The target was a DUF2384 domain-containing protein from Marinobacter sp. NP-4(2019).

Target sequence: MPRTLQPRIHNLPSALRGAEMNTEDFEKLQAQAYAEVLELFSYDANEVDKWLLERVRGLNYMTPKEALQSEEGISKLRTLIGRLQHGIPT

Starting antibody Fv, with heavy (HC) and light (LC) chains each numbered sequentially: VH: QVQLVQSGAEVKKPGSSVKVSCKASGGSIIDYAWSWVRQAPGQGLEWMGGISLFFAFKNYAQKFQGRVTITADESTSTAYMELSSLRSEDTAVYYCARKPNDGDKGGIVVWGKGTTVTVSS VL: QSVLTQPPSVSAAPGQKVTISCSGSSSNIGSYGVSWYQQLPGTAPKLLIYDNSNRPSGIPDRFSGSKSGTSATLGITGLQTGDEADYYCGTLEFTGKITWVFGGGTKLTVL

Predicted starting complex, target first:
């Protein structure tokens, strides 16, 4: 039996999904957000793993890993990444 | 008017390191993105890298990757740039500069007066 | 070689107009707002223009900026001897990560 290639998705807690989004749509959204983090770091997985664990003030002191756990957190994370890529500084 | 106060001029030998400081007279260090820009004698401006505590993010120009370390200390409102393995070509004026993290799509807004670093034998 | 290309020098007489070009690519000027900086001799750079055409408070309206495609232009009218300086364009660049890039600078001489 081949192993799934979705280990990070398996680590995500079951969110409050019944009212908002089915599991397949949530996992797609999460995968999209994670891909955007990878691109931000030029696909350097070590730098991504470090950043995922940083308390980020622009995420109201949430870590990016915590933000990936909910639809609201993913929305905030993608907004933050967009600001970085579209001219919010550094 | 906010001022960025930089540490004093330095004379360094090749192979050593220099650490330049930049202290803001006002504003929280987290509210700004901080850049380091250098200018060799008679040359143009060269961006070295930057840091934003707001994003927990820092980035360096390719040319300096591996030799430059940029940090910020919120408790002292001070940003730092350390350049290692110095060569004569690193002789320059080093500027710190900042811009707001939010609400401004423009470039670097406030500049320090510069720190002269001379690398000679 | 600077990522953004500027003419090395320009000159004009007092009272005249000059333009300074800044040529880039879709990964920088084509995607991000352009800033212009004035560096008077012996001083730190000063922001003249941000987000292509906006002037910070205190910058007279004889300084103007524009962008078309992957090129930006700084215009200076009513030239004064005090305008003799180096002028730099700058903007963000994305080639897999976000960085800042400057033009090589343009020396303005007022004859």

All structures and binding effects here were computed rather than measured, and may be mistaken.

## Candidate 1: HC 30 and LC 100

HC Ile30Val + LC Trp100Ser was a predicted gain for binding. In CDR-H1, valine kept isoleucine's packing against target Arg57. In CDR-L3, tryptophan had made no steady contact, whereas serine grazed target Pro89. Shedding unused bulk may have helped, though neither mutation was tested alone. The pair became the running best.

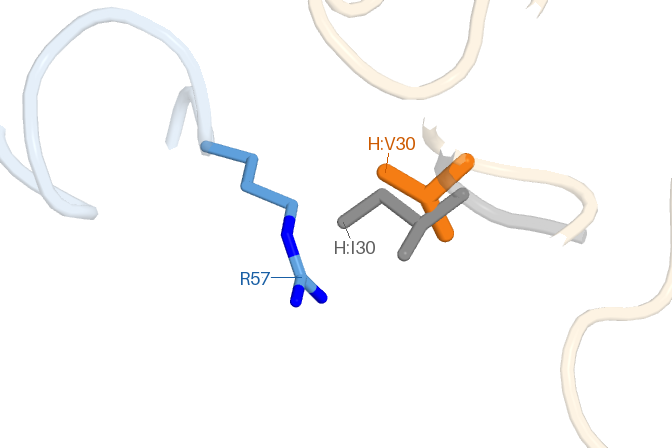
HC Ile30Val beside target Arg57, with the old side chain gray, the new one orange and target residues blue. Here and below, any dashes link polar atoms that lie close in one sampled model; the description keeps to bonds found in a majority of the models.

## Candidate 2: HC 33 and HC 57

Computed for HC Ala33Leu + HC Phe57Ile: essentially unaltered binding. Leucine brushed target Ile88 and Pro89, where alanine had lacked steady contact. In CDR-H2, Phe57 had packed against target Leu40, Phe41 and Leu84; isoleucine exchanged Leu40 for Trp51, apparently trading one hydrophobic fit for another. Neither mutation was kept.

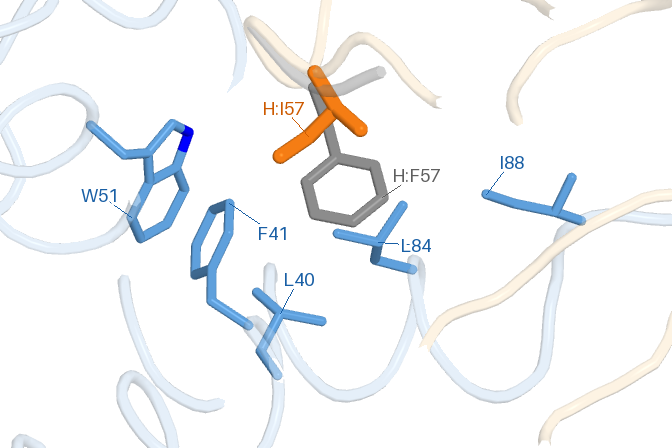
HC Phe57Ile among target Leu40, Phe41, Trp51, Leu84 and Ile88.

## Candidate 3: HC 53

The CDR-H2 mutation HC Leu53Gln sharply weakened predicted binding and was discarded. Leucine had only skimmed target Arg57, yet with glutamine the complex could not be modelled reliably. So small a contact hardly explained the loss; leucine may instead have supported the shape of its own loop.

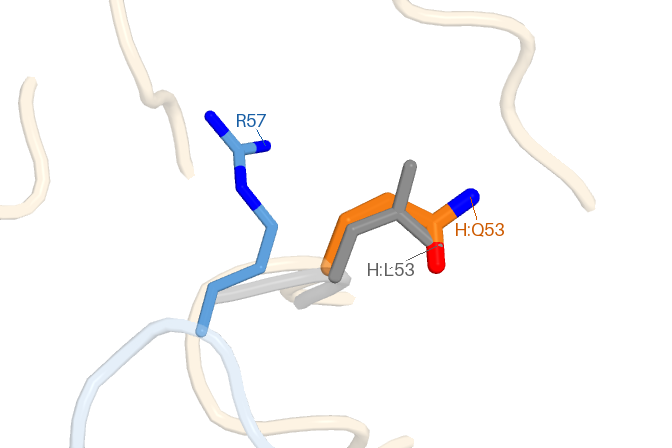
HC Leu53Gln near target Arg57.

## Candidate 4: LC 100

All told, the LC Ser100Gly variant was predicted to bind far more weakly. Serine had lightly touched target Pro89, and glycine left the binding arrangement uncertain. The contacts offered little explanation, although glycine's flexibility could have loosened CDR-L3. Serine stayed.

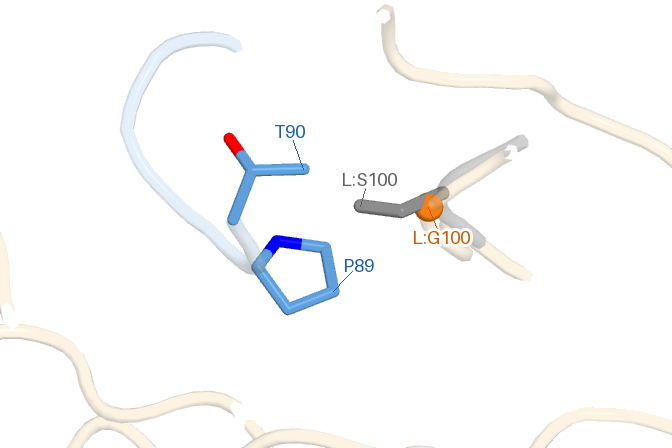
LC Ser100Gly laid onto the earlier design's pose, with target Pro89 and Thr90.

## Candidate 5: LC 98

LC Ile98Thr was a gain for modelled binding. Isoleucine in CDR-L3 had rested against Gln85 on a target helix, while threonine packed against Pro89 in the C-terminal tail. The smaller branched side chain may have fitted more easily beside that tail. Thr98 joined the running best.

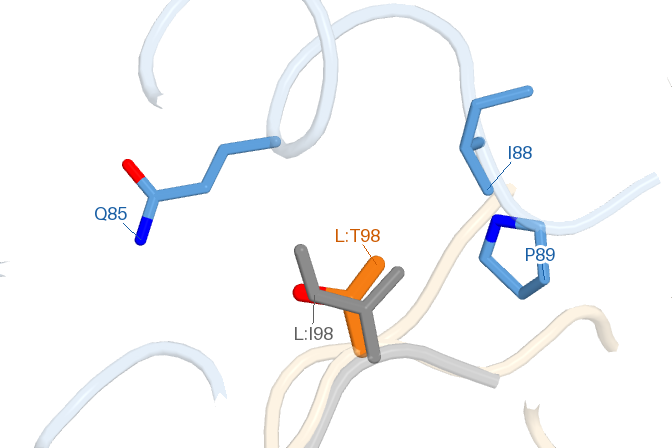
LC Ile98Thr with target Gln85, Ile88 and Pro89.

## Candidate 6: LC 92

Computed for LC Leu92Ser: little change in binding. This CDR-L3 leucine had glanced along target Gln85, His86, Gly87 and Ile88, and serine made no lasting contact. Those light touches seemed to be worth little. The running best retained leucine.

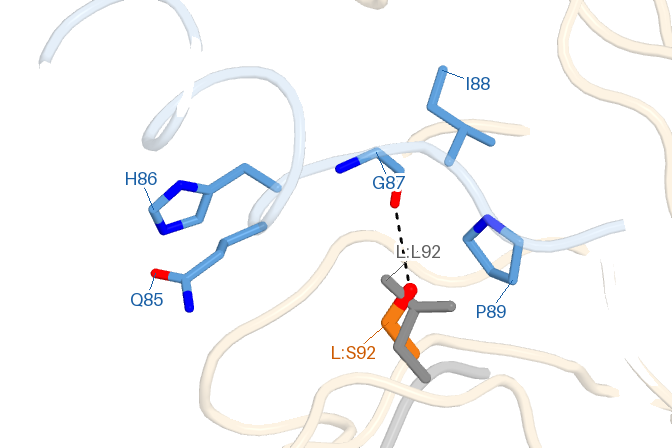
LC Leu92Ser beside target residues Gln85 through Pro89.

## Candidate 7: HC 33 and LC 100

HC Ala33Lys + LC Ser100Val greatly weakened predicted binding and was dropped. Alanine had lain just within reach of target Ile88 and Thr90, while lysine grazed only Gly87. Serine's packing against target Thr90 gave way to valine's faint contacts with Pro89 and Thr90, and HC Phe57 lost target Ile88. A charge beside this largely nonpolar tail could have been costly, but valine's share was unknown.

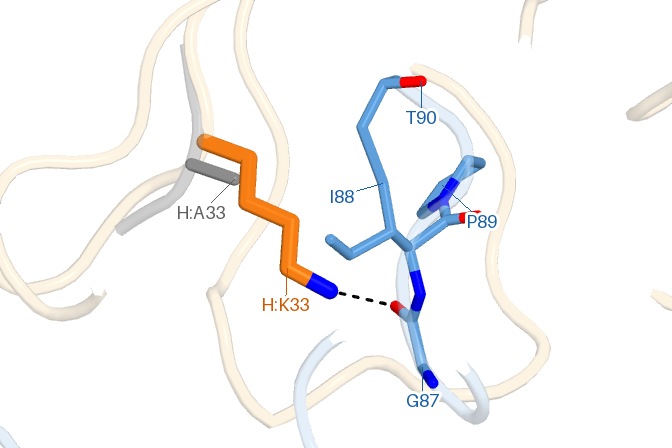
HC Ala33Lys with target Gly87, Ile88, Pro89 and Thr90.

## Candidate 8: HC 56 and HC 103

Overall, the HC Ala56Trp + HC Gly103Asn variant was expected to bind more weakly. Tryptophan kept alanine's backbone hydrogen bond to target Trp51, packed against Trp51 and Glu54, and hydrogen-bonded to Glu54. In CDR-H3, asparagine lost glycine's slight contacts with target His86 and Gly87.

Elsewhere, HC Asp31 replaced HC Glu74 as the salt-bridge partner of target Arg57, HC Phe57 left target Ile88, and LC Gly96 lost its backbone hydrogen bond to target Ser42. These losses may have outweighed the local gains, and the pair was set aside.

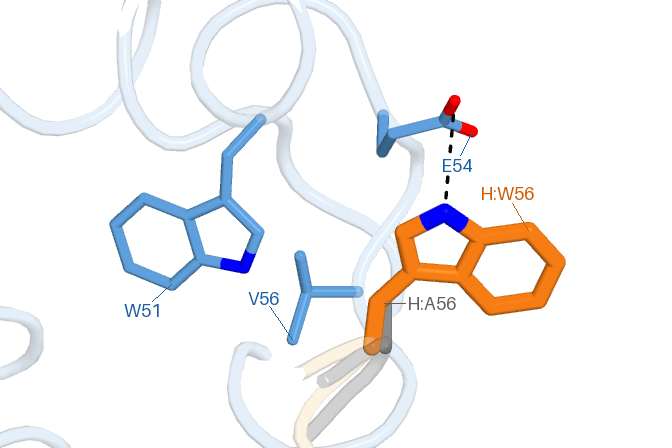
HC Ala56Trp with target Trp51, Glu54 and Val56.

## Candidate 9: HC 54 and LC 99

HC Phe54Asp + LC Thr99Arg was a large predicted loss for binding, with no dependable model of the complex. Phenylalanine had packed against target Arg57, Gly58 and Arg83 and formed a backbone-to-backbone hydrogen bond with Gly58; threonine had merely brushed target Pro89. Aspartate could complement arginine's charge but could not supply a ring's broad packing surface. That was a plausible cause, though the new LC arginine might also have been responsible. Both were rejected.

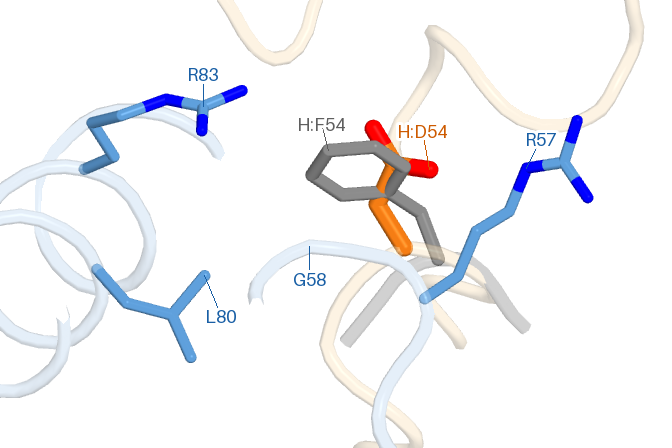
HC Phe54Asp with target Arg57, Gly58, Leu80 and Arg83.

## Candidate 10: HC 55 and LC 100

Computed for HC Phe55Tyr + LC Ser100Leu: much the same binding. Tyrosine preserved the backbone hydrogen bond to target Trp51 and the packing against Leu80, Arg83 and Leu84, giving up Ile88. Leucine, like serine, lay against target Thr90. HC Phe54 lost target Arg83 but gained a backbone hydrogen bond with Arg57. Retaining the aromatic ring probably preserved the main fit. The running best was unchanged.

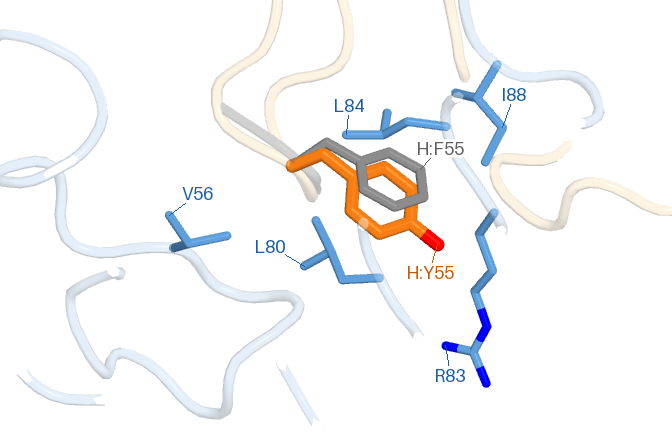
HC Phe55Tyr with target Val56, Leu80, Arg83, Leu84 and Ile88.

## Candidate 11: HC 56 and LC 92

HC Ala56Ile + LC Leu92Phe weakened modelled binding and was not kept. Isoleucine retained the backbone hydrogen bond to target Trp51 and added packing against Glu54 and Val56. Phenylalanine settled on target Gly87 in place of leucine's scattered touches.

LC Tyr32 gained contacts with target Gln85 and His86, and HC Phe54 a backbone hydrogen bond with target Arg57. However, HC Phe54 and Phe57 lost their packing against target Arg83 and Ile88, respectively. Added bulk at either site may have displaced these rings.

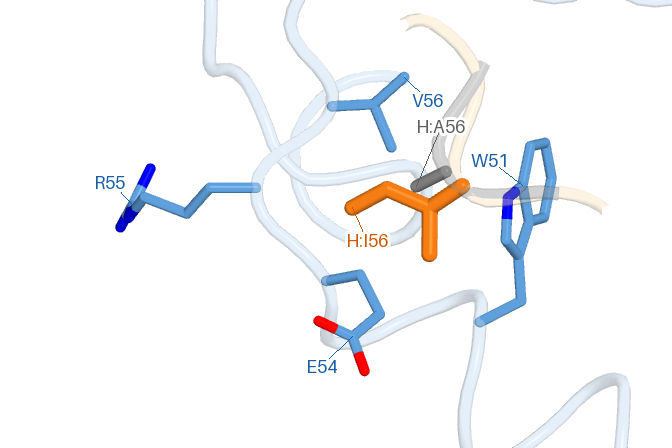
HC Ala56Ile with target Trp51, Glu54, Arg55 and Val56.

## Candidate 12: LC 92 and LC 96

On balance, the LC Leu92Asp + LC Gly96Tyr variant was predicted to bind no differently. Aspartate made no steady contact, and tyrosine replaced glycine's backbone hydrogen bond to target Ser42 with packing against Phe41 and Glu47. The binder shifted: CDR-H2 gained packing against target Trp51, Val56 and Leu80, but lost that against Arg57 and Ile88, along with HC Ala56's hydrogen bond. The exchanges appeared to cancel, and neither mutation was adopted.

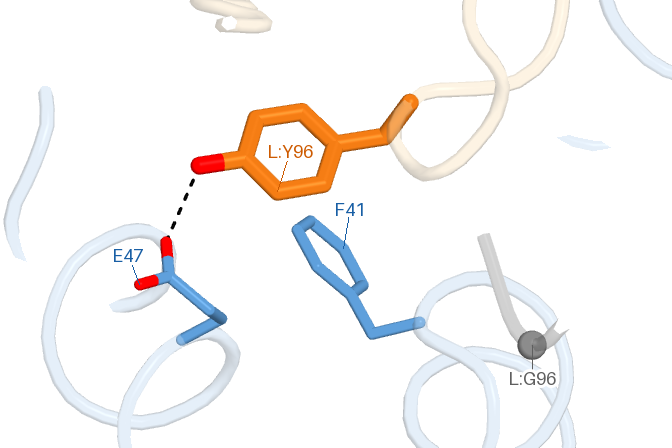
LC Gly96Tyr with target Phe41 and Glu47, the old binder laid onto the new pose.

## Candidate 13: LC 92 and LC 98

LC Leu92Ser + LC Thr98Pro was a predicted gain for binding. Serine only grazed target His86 and Thr90. Where threonine had packed against target Pro89, proline met Leu40 and Leu84, the hydrophobic patch also used by HC Phe57. In CDR-L1, Tyr32 gained a hydrogen bond to the backbone of target Gln85 and packed against His86, while LC Phe94 reached Gln85.

Since LC Leu92Ser alone had been neutral, proline was the likelier contributor, perhaps by stiffening the loop as well as covering the leucines. Both mutations entered the running best.

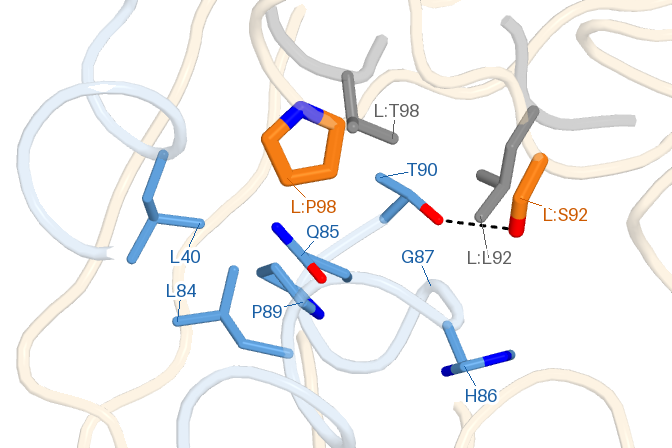
LC Thr98Pro and LC Leu92Ser with target Leu40, Leu84, Gln85, His86, Gly87, Pro89 and Thr90.

## Candidate 14: HC 53 and HC 57

Computed for HC Leu53Phe + HC Phe57Leu: weaker binding. Position 53 still only skimmed target Arg57. Leucine at 57 kept target Leu40, Phe41 and Leu84 and added Trp51. Yet target Arg57 lost HC Val30 and switched its salt bridge from HC Glu74 to HC Asp31, while LC Phe94 lost target Glu39. The cost may have lain in these surrounding changes, which could not be assigned to either mutation. The pair was dropped.

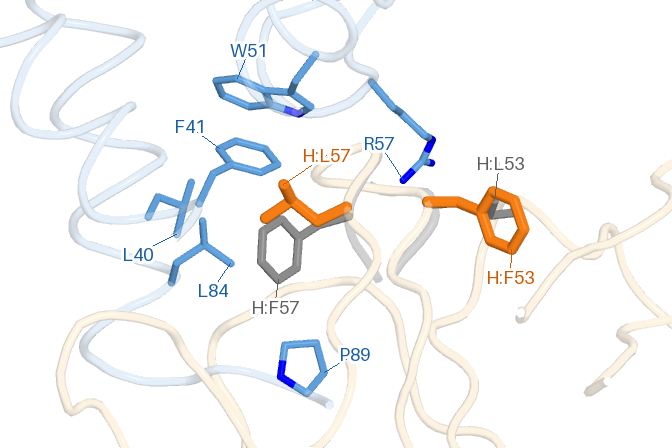
HC Phe57Leu and HC Leu53Phe with target Leu40, Phe41, Trp51, Arg57, Leu84 and Pro89.

## Candidate 15: HC 56

HC Ala56Phe weakened predicted binding, so alanine remained. The backbone hydrogen bond to target Trp51 survived, and the ring added packing against Trp51 and Glu54; the contacts alone did not explain the loss. Together with the tryptophan and isoleucine candidates, this single mutation suggested that the site accommodated bulk poorly.

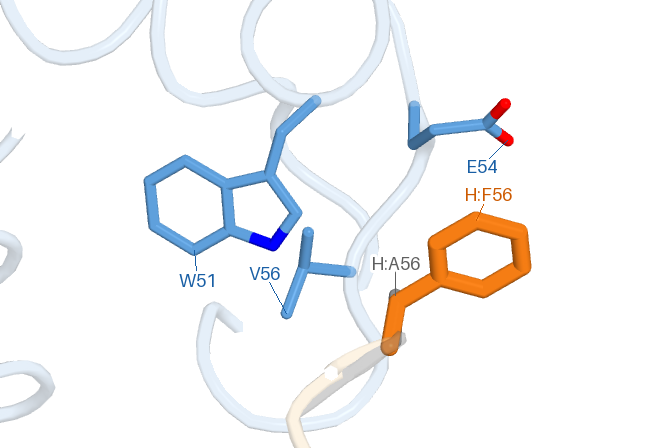
HC Ala56Phe with target Trp51, Glu54 and Val56.

## Candidate 16: HC 52 and HC 99

All told, the HC Ser52Asp + HC Lys99Leu variant was expected to bind much more weakly. Serine had brushed target Ile88, whereas aspartate brushed Leu84. In CDR-H3, leucine packed against target Pro89 in place of lysine's light contacts with Gly87 and Thr90. The binder shifted, breaking the salt bridge from HC Glu74 to target Arg57 and parting LC Pro98 from target Leu84. A carboxylate near hydrophobic residues may have been unfavorable, though the lysine's removal could equally have mattered. Neither mutation was retained.

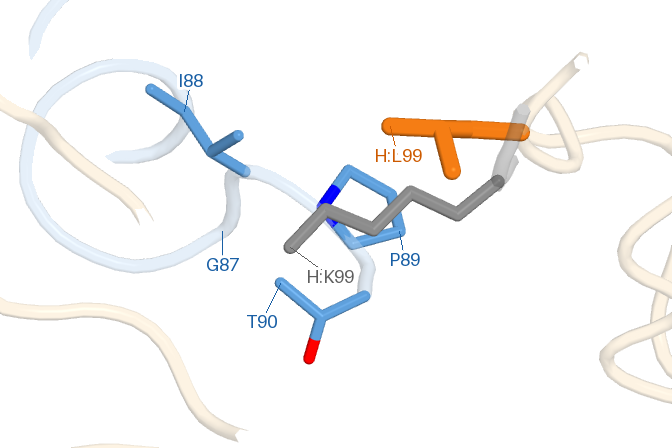
HC Lys99Leu with target Gly87, Ile88, Pro89 and Thr90.

## What the predictions favored

Candidate 13 was the overall best, carrying HC Ile30Val + LC Leu92Ser + LC Ile98Pro + LC Trp100Ser. Its predicted binding was far better than that of the start, with moderate confidence in the modelled interface.

Final sequence: VH: QVQLVQSGAEVKKPGSSVKVSCKASGGSIVDYAWSWVRQAPGQGLEWMGGISLFFAFKNYAQKFQGRVTITADESTSTAYMELSSLRSEDTAVYYCARKPNDGDKGGIVVWGKGTTVTVSS VL: QSVLTQPPSVSAAPGQKVTISCSGSSSNIGSYGVSWYQQLPGTAPKLLIYDNSNRPSGIPDRFSGSKSGTSATLGITGLQTGDEADYYCGTSEFTGKPTSVFGGGTKLTVL

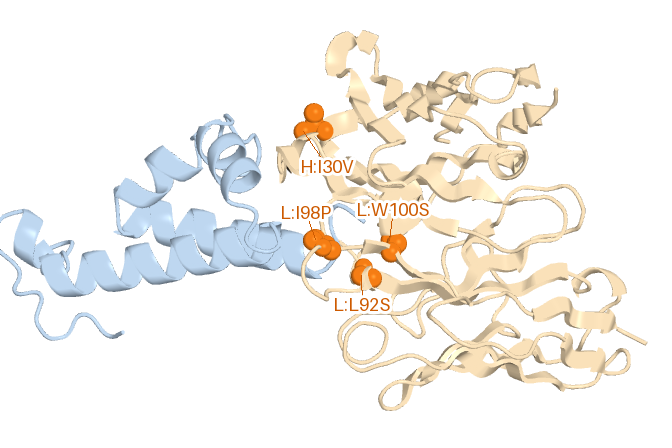
The final complex, with the target pale blue, the binder pale orange and side chains that differ from the start as orange spheres.

The predictions favored hydrophobic cover for the target's helices: an aromatic ring at HC 55 against Leu80, Arg83 and Leu84, phenylalanine or perhaps isoleucine at HC 57 near Phe41 and Leu84, and proline at LC 98 against Leu40 and Leu84. HC Phe54 and Val30 packed against target Arg57, while the framework's HC Glu74 and CDR-H3's Asp102 formed salt bridges with target Arg57 and Arg83, respectively. Backbone hydrogen bonds tied CDR-H2 to target Trp51 and Gly58, and LC Tyr32 and Phe94 gathered around target Gln85.

Small residues suited the target's tail, with HC Ala33 against Pro89 and LC Ser100 hydrogen-bonded to the backbone of Thr90, although candidates with leucine at either position held level. The predictions argued against bulk at HC 56, glutamine at HC 53 and glycine at LC 100. Less certainly, because these arose only in paired mutations, they disfavored new charges at HC 33, 52 and 54 and at LC 99.